# Side-chain swaps in a minibinder against an Aeromonas solute-binding protein

The surface covered by the binder combined a short, largely nonpolar helix, neighbouring strands and loops rich in aromatic residues, and a polar patch of serines and charged side chains. It belonged to a solute-binding protein family 3/N-terminal domain-containing protein from Aeromonas.

Target sequence: MKISWLLAGSLFCHGLWAQELTLTTGEYPPYCSETLKYQGLIPHVVSEAFKSEGVSVKFQFLPWKRAFRLSEEGVVDGTVHWYESSERRKTHLYSDPILSETYVWFYLKSAPLEWRGYQDLADRKLAAVSGYTYNADFFAAIAQVPLQVQFVTRLRQSFDLLLSGRADLTLENIDVGYYSLRQFYPVSTVDLFATHSKPVMKVEGHLLISRKRANADELIKTFNRGLAKLKASGQLEKMLLESRSGLYEP

The 69-residue minibinder met this surface with its N-terminal loop and its helices.

Starting sequence: MPQFDMNDITPEMFMSILRGMVKNGNKALAEEFLRAVLETAIEEVIKPLFDKLDADPELAKALEELLAQ

All structures and effects on binding came from computed models of the complex, and none was measured. Each trial swapped one or two binder residues in the reference, the best design up to that point, which at first was the starting sequence.

## Trial 1: I17→R

I17, in the binder's first helix, lay against target F139 and A140. With arginine in its place, predicted affinity fell steeply. The variant could not be placed reliably, probably because a long, charged side chain was poorly suited to this nonpolar spot.

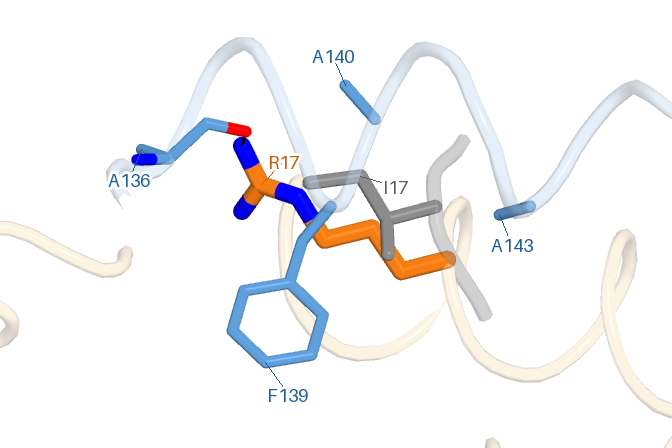
I17→R beside target A136, F139, A140 and A143, with the old side chain gray, the new one orange and target residues blue. Here and below, any dashes link polar atoms that lie close in one sampled model; some don't hold up in repeat predictions, and the text doesn't count them.

## Trial 2: Q3→E and A28→E

Binder Q3, in the N-terminal loop, hydrogen-bonded to the target backbone at H81 and Y83 and touched W82 and Y83. A28, in the binder's second helix, touched target F151. Predicted binding was weaker with the two glutamates. E28 still met target F151, but E3 kept only a backbone hydrogen bond to target R88, and binder E39 lost its salt bridge to target K65. The lost polar contacts may have mattered, although neither swap could be blamed alone.

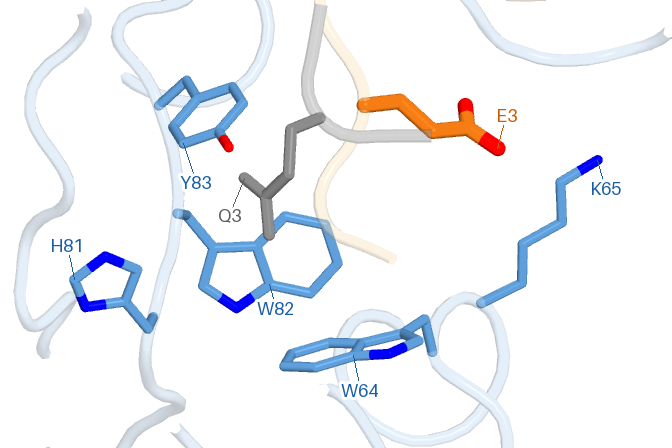
Q3→E with target W64, K65, H81, W82 and Y83.

## Trial 3: Q3→N and E44→Y

This trial shortened Q3, with its bonds to the target backbone, and replaced E44, which sat in the binder's third helix against the like-charged target E87. Predicted affinity was essentially unchanged. N3 kept the bond to target H81, and Y44 still touched target E87. Any relief of charge repulsion was apparently small or offset.

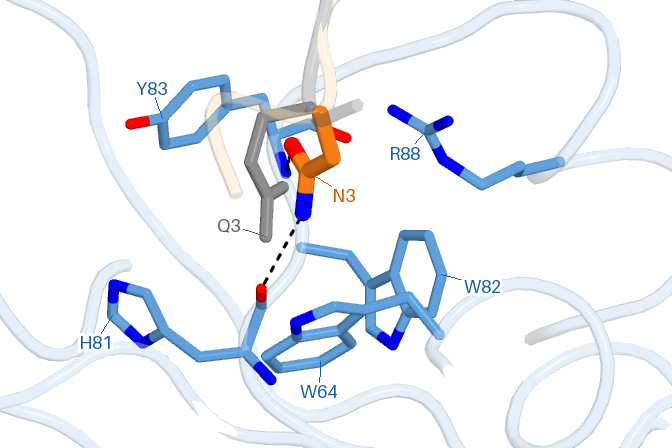
Q3→N with target W64, H81, W82, Y83 and R88.

## Trial 4: F4→I

From the binder's N-terminal loop, F4 reached among target Y83, Y103, T133, Y134, N135, M201 and V203. The isoleucine variant came out behind in the prediction. Its position on the target was uncertain, but a smaller, branched side chain plausibly could not fill this aromatic-lined pocket as the ring had.

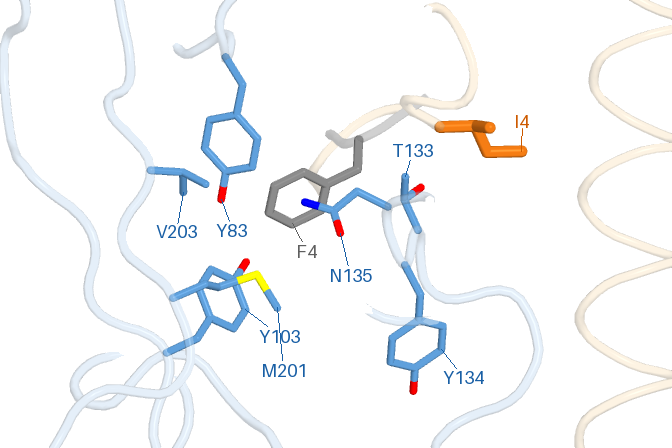
F4→I among target Y83, Y103, Y134, M201 and V203.

## Trial 5: I9→F

The binder's loop residue I9 rested on target A136. Phenylalanine made the modelled interaction weaker. No dependable arrangement of the complex emerged, so crowding by the larger ring remained only a possible explanation.

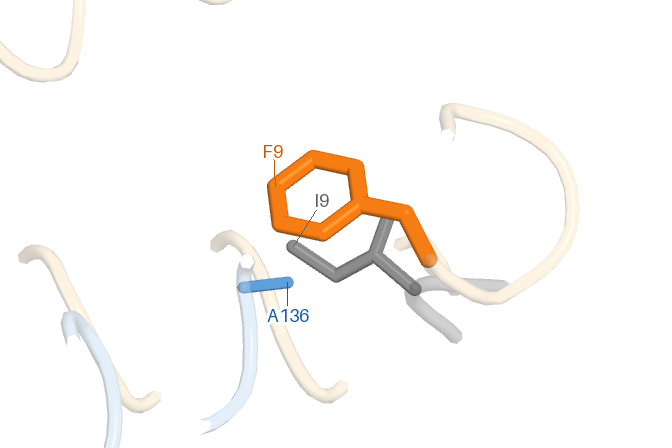
I9→F next to target A136.

## Trial 6: M1→I

At the binder's tip, M1 leaned on target Y28 and W64. Swapping it for isoleucine left predicted binding about level. I1 only grazed target Y28, Y132 and T133, which suggested that the methionine's contacts had contributed little.

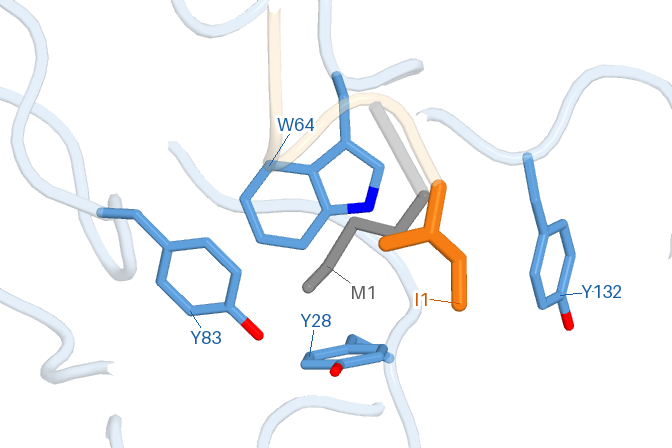
M1→I near target Y28, W64, Y83 and Y132.

## Trial 7: G20→A

G20, in the binder's first helix, made only glancing contact with target A143 and Q144. With alanine, predicted affinity rose sharply, and the variant became the reference. A20 sat against both target residues, and binder I42 gained contact with target E87, although some contacts elsewhere were lost. The added methyl probably filled a gap between the two helices, and alanine's greater helix propensity may also have helped.

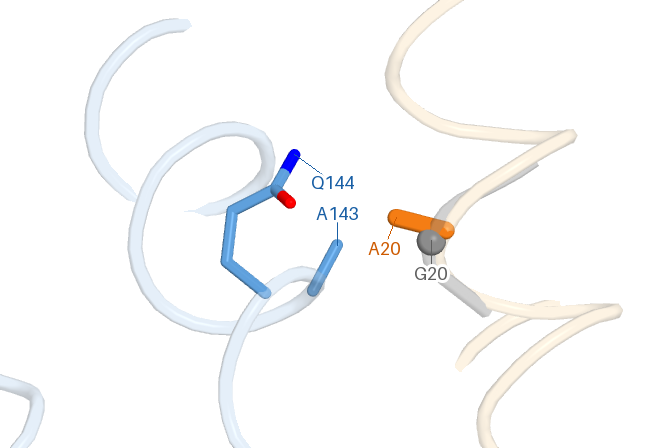
G20→A opposite target A143 and Q144.

## Trial 8: F33→I

F33, in the binder's second helix, met the ring of target F139. Predicted affinity was far lower with isoleucine. The model gave no trustworthy placement, perhaps because the shorter side chain could neither reach that ring nor support the binder's own packing.

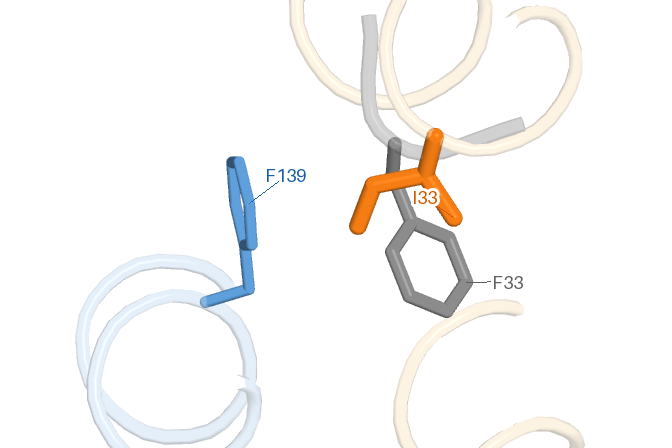
F33→I beside target F139.

## Trial 9: I17→F

Binder I17, still against target F139 and A140, was exchanged for a larger nonpolar residue. The modelled interaction got much weaker. F17 kept both partners and added target A136, but binder I9 and M13 lost their contacts with that alanine. The ring seemed to displace its neighbours, implying that size mattered here as well as hydrophobicity.

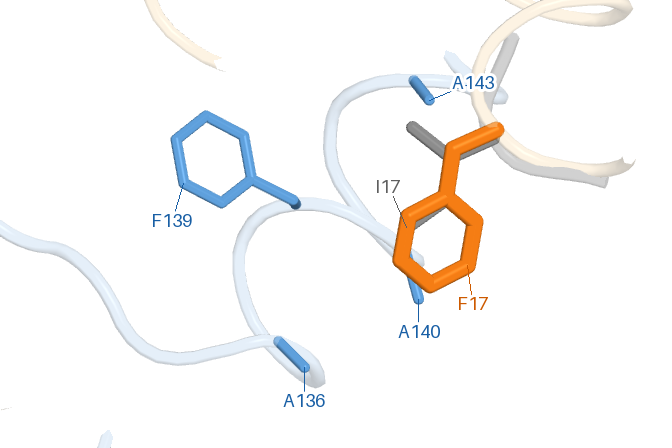
I17→F with target A136, F139, A140 and A143.

## Trial 10: M1→G and Q3→G

In the reference, binder M1 touched target Y28 and Y83, and binder Q3 also touched that Y83. Removing both side chains made no appreciable difference to predicted affinity. G1 and G3 formed backbone hydrogen bonds to target Y103 and R88, respectively, so main-chain contacts may have sufficed at these positions.

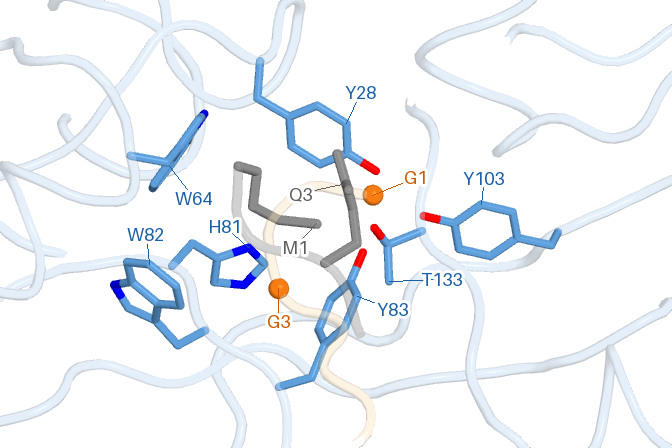
M1→G and Q3→G near target Y28, W64, H81, Y83 and Y103.

## Trial 11: Q3→E

Binder Q3, lying against target Y83, was now changed to glutamate on its own. Predicted binding held steady. E3 merely brushed target K65, Y83, R88 and T133, consistent with a tolerant position. This cast some suspicion on A28→E in trial 2, though the reference and the glutamine's contacts had since changed.

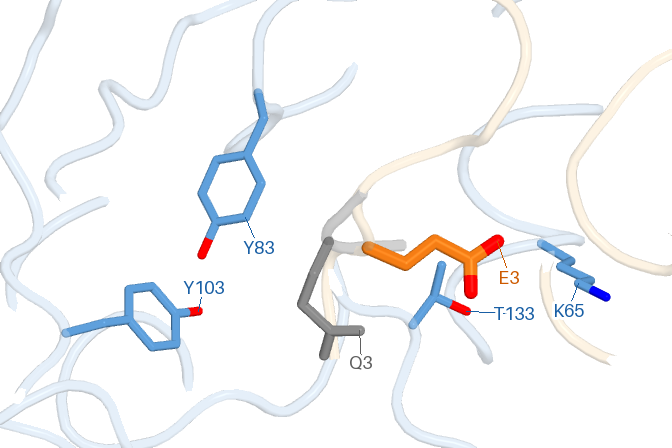
Q3→E near target K65, Y83, Y103 and T133.

## Trial 12: I17→T and E39→D

Binder I17 covered target F139 and A140, while E39, in the binder's second helix, scarcely reached target K65. The double swap came out far behind in the prediction. T17 retained the isoleucine's partners, D39 had no stable contact, and binder D5 lost its hydrogen bond to target S85. A smaller, polar residue on a nonpolar patch was a likely cause, given the other swaps at position 17, but its effect was not isolated.

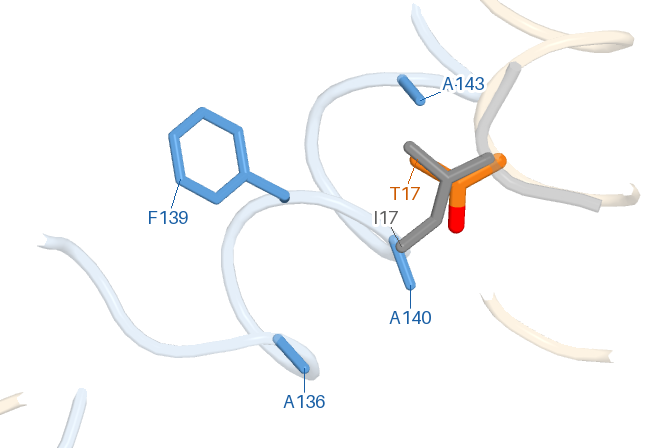
I17→T with target A136, F139, A140 and A143.

## Trial 13: M6→F

M6, in the binder's N-terminal loop, contacted target A136 and F139. With phenylalanine, the modelled interaction was about as strong as before. F6 kept those contacts and added target N135, suggesting that either nonpolar side chain could cover this spot.

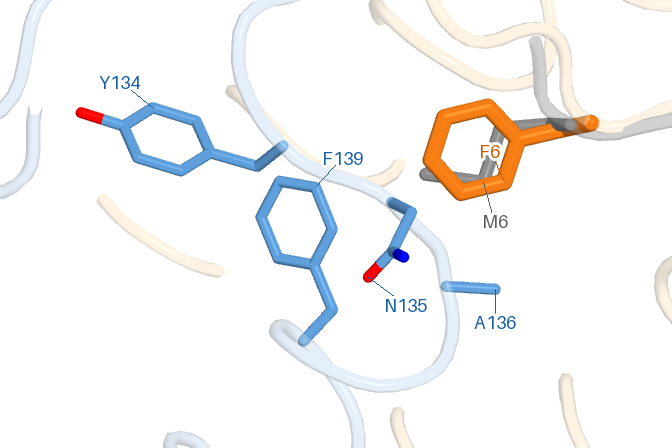
M6→F beside target Y134, N135, A136 and F139.

## Trial 14: F4→I and F33→L

Two binder rings were replaced together: F4, in the pocket bounded by target Y83, Y103 and Y134, and F33, against target F139. Predicted binding was far weaker. No reliable complex was obtained, and the swaps' shares could not be separated, but the result agreed with the earlier losses on removing either ring.

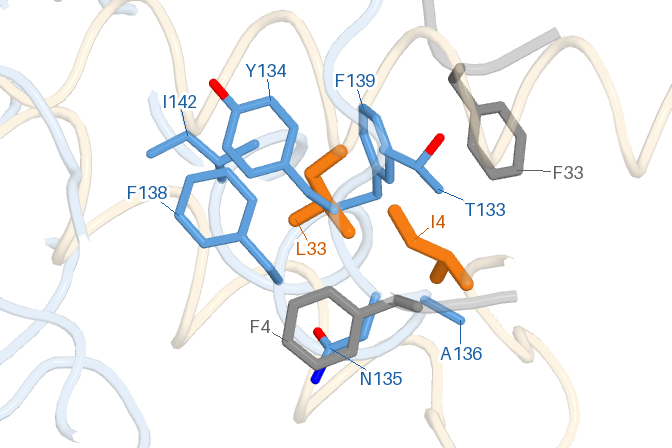
F4→I and F33→L, with the variant laid onto the reference's pose, near target T133, Y134, N135 and F139.

## Trial 15: M13→F and N24→L

In the binder's first helix, M13 touched target A136 and D137, while N24 hydrogen-bonded to the backbone of target A143 and touched target P146. The variant came out roughly even in the prediction. F13 lay on target A136 and A140, and L24 on target Q144, V145 and P146. New nonpolar contact may have compensated for the lost hydrogen bond.

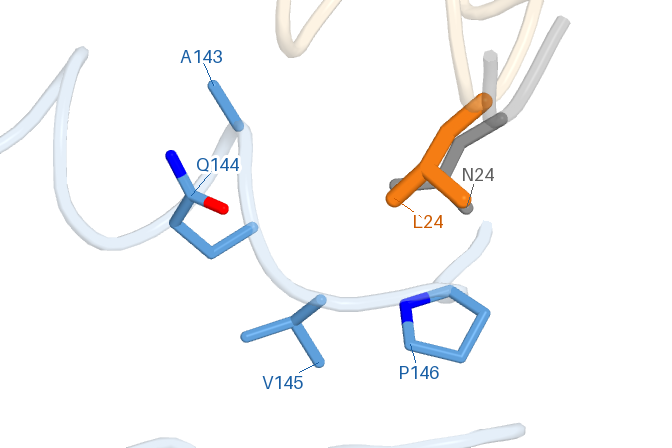
N24→L alongside target A143, Q144, V145 and P146.

## Trial 16: E32→W and R35→F

Both positions lay in the binder's second helix. E32 hydrogen-bonded to the backbone of target G131 and touched target F139 and F151, while R35 touched target G131 and bonded to the backbone of target Y132. Predicted affinity was higher with the two aromatic residues, and this variant became the reference.

W32 nestled among target L126, A128, Y134, F138, F139 and F151 and hydrogen-bonded to the backbone of target Y132. F35 covered target G131 and T133. An indole, with its broad nonpolar face and hydrogen-bond donor, probably suited this pocket better than a carboxylate, but the gain could be assigned only to the pair.

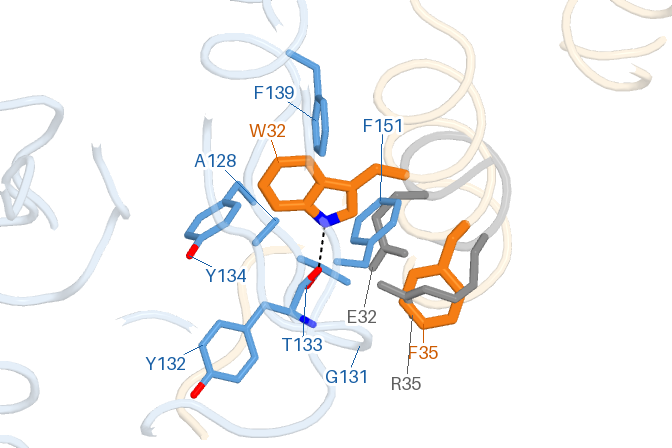
E32→W and R35→F among target A128, G131, Y132, T133, Y134, F139 and F151.

## Trial 17: N24→I

Binder N24 still bonded to the backbone of target A143 and touched target P146. Isoleucine left predicted affinity much the same, and the reference was retained. I24 kept only the proline contact, suggesting that the hydrogen bond was dispensable.

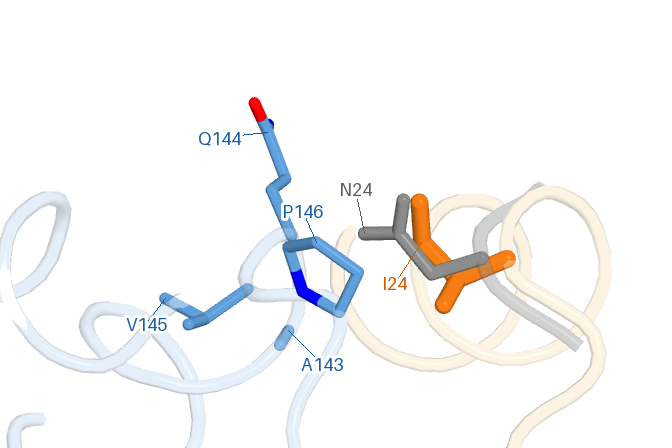
N24→I alongside target A143, Q144, V145 and P146.

## The final design: G20→A, E32→W and R35→F

The best design carried these three swaps. Its interface was modelled with confidence, and its predicted binding was far stronger than that of the starting design.

Final sequence: MPQFDMNDITPEMFMSILRAMVKNGNKALAEWFLFAVLETAIEEVIKPLFDKLDADPELAKALEELLAQ

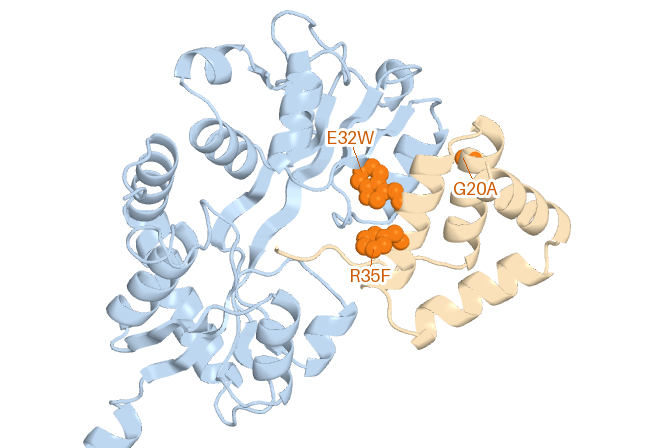
The final complex, with the target pale blue, the binder pale orange and the side chains that differ from the start as orange spheres.

The predictions favored closely fitted nonpolar side chains around the target helix running from A136 to Q144 and in the pockets beside it. On the binder, this meant phenylalanine at position 4 in the tyrosine-lined pocket, isoleucine at 17 and phenylalanine at 33 against target F139, and alanine at 20 facing target A143. They also favored tryptophan at 32 together with phenylalanine at 35, over the target loop from G131 to Y134 and the adjoining pocket.

Binder positions 1, 3, 6, 13, 24 and 44 accepted swaps without a predicted gain. The polar contacts of binder D5 and D8 with target S85, S86 and R88 were present in the final model but were never tested directly. The changes to avoid, according to the predictions, were replacing the rings at 4 or 33 with aliphatic side chains, adding aromatic bulk at 9 or 17, and placing a charge, or probably even a small polar group, at 17.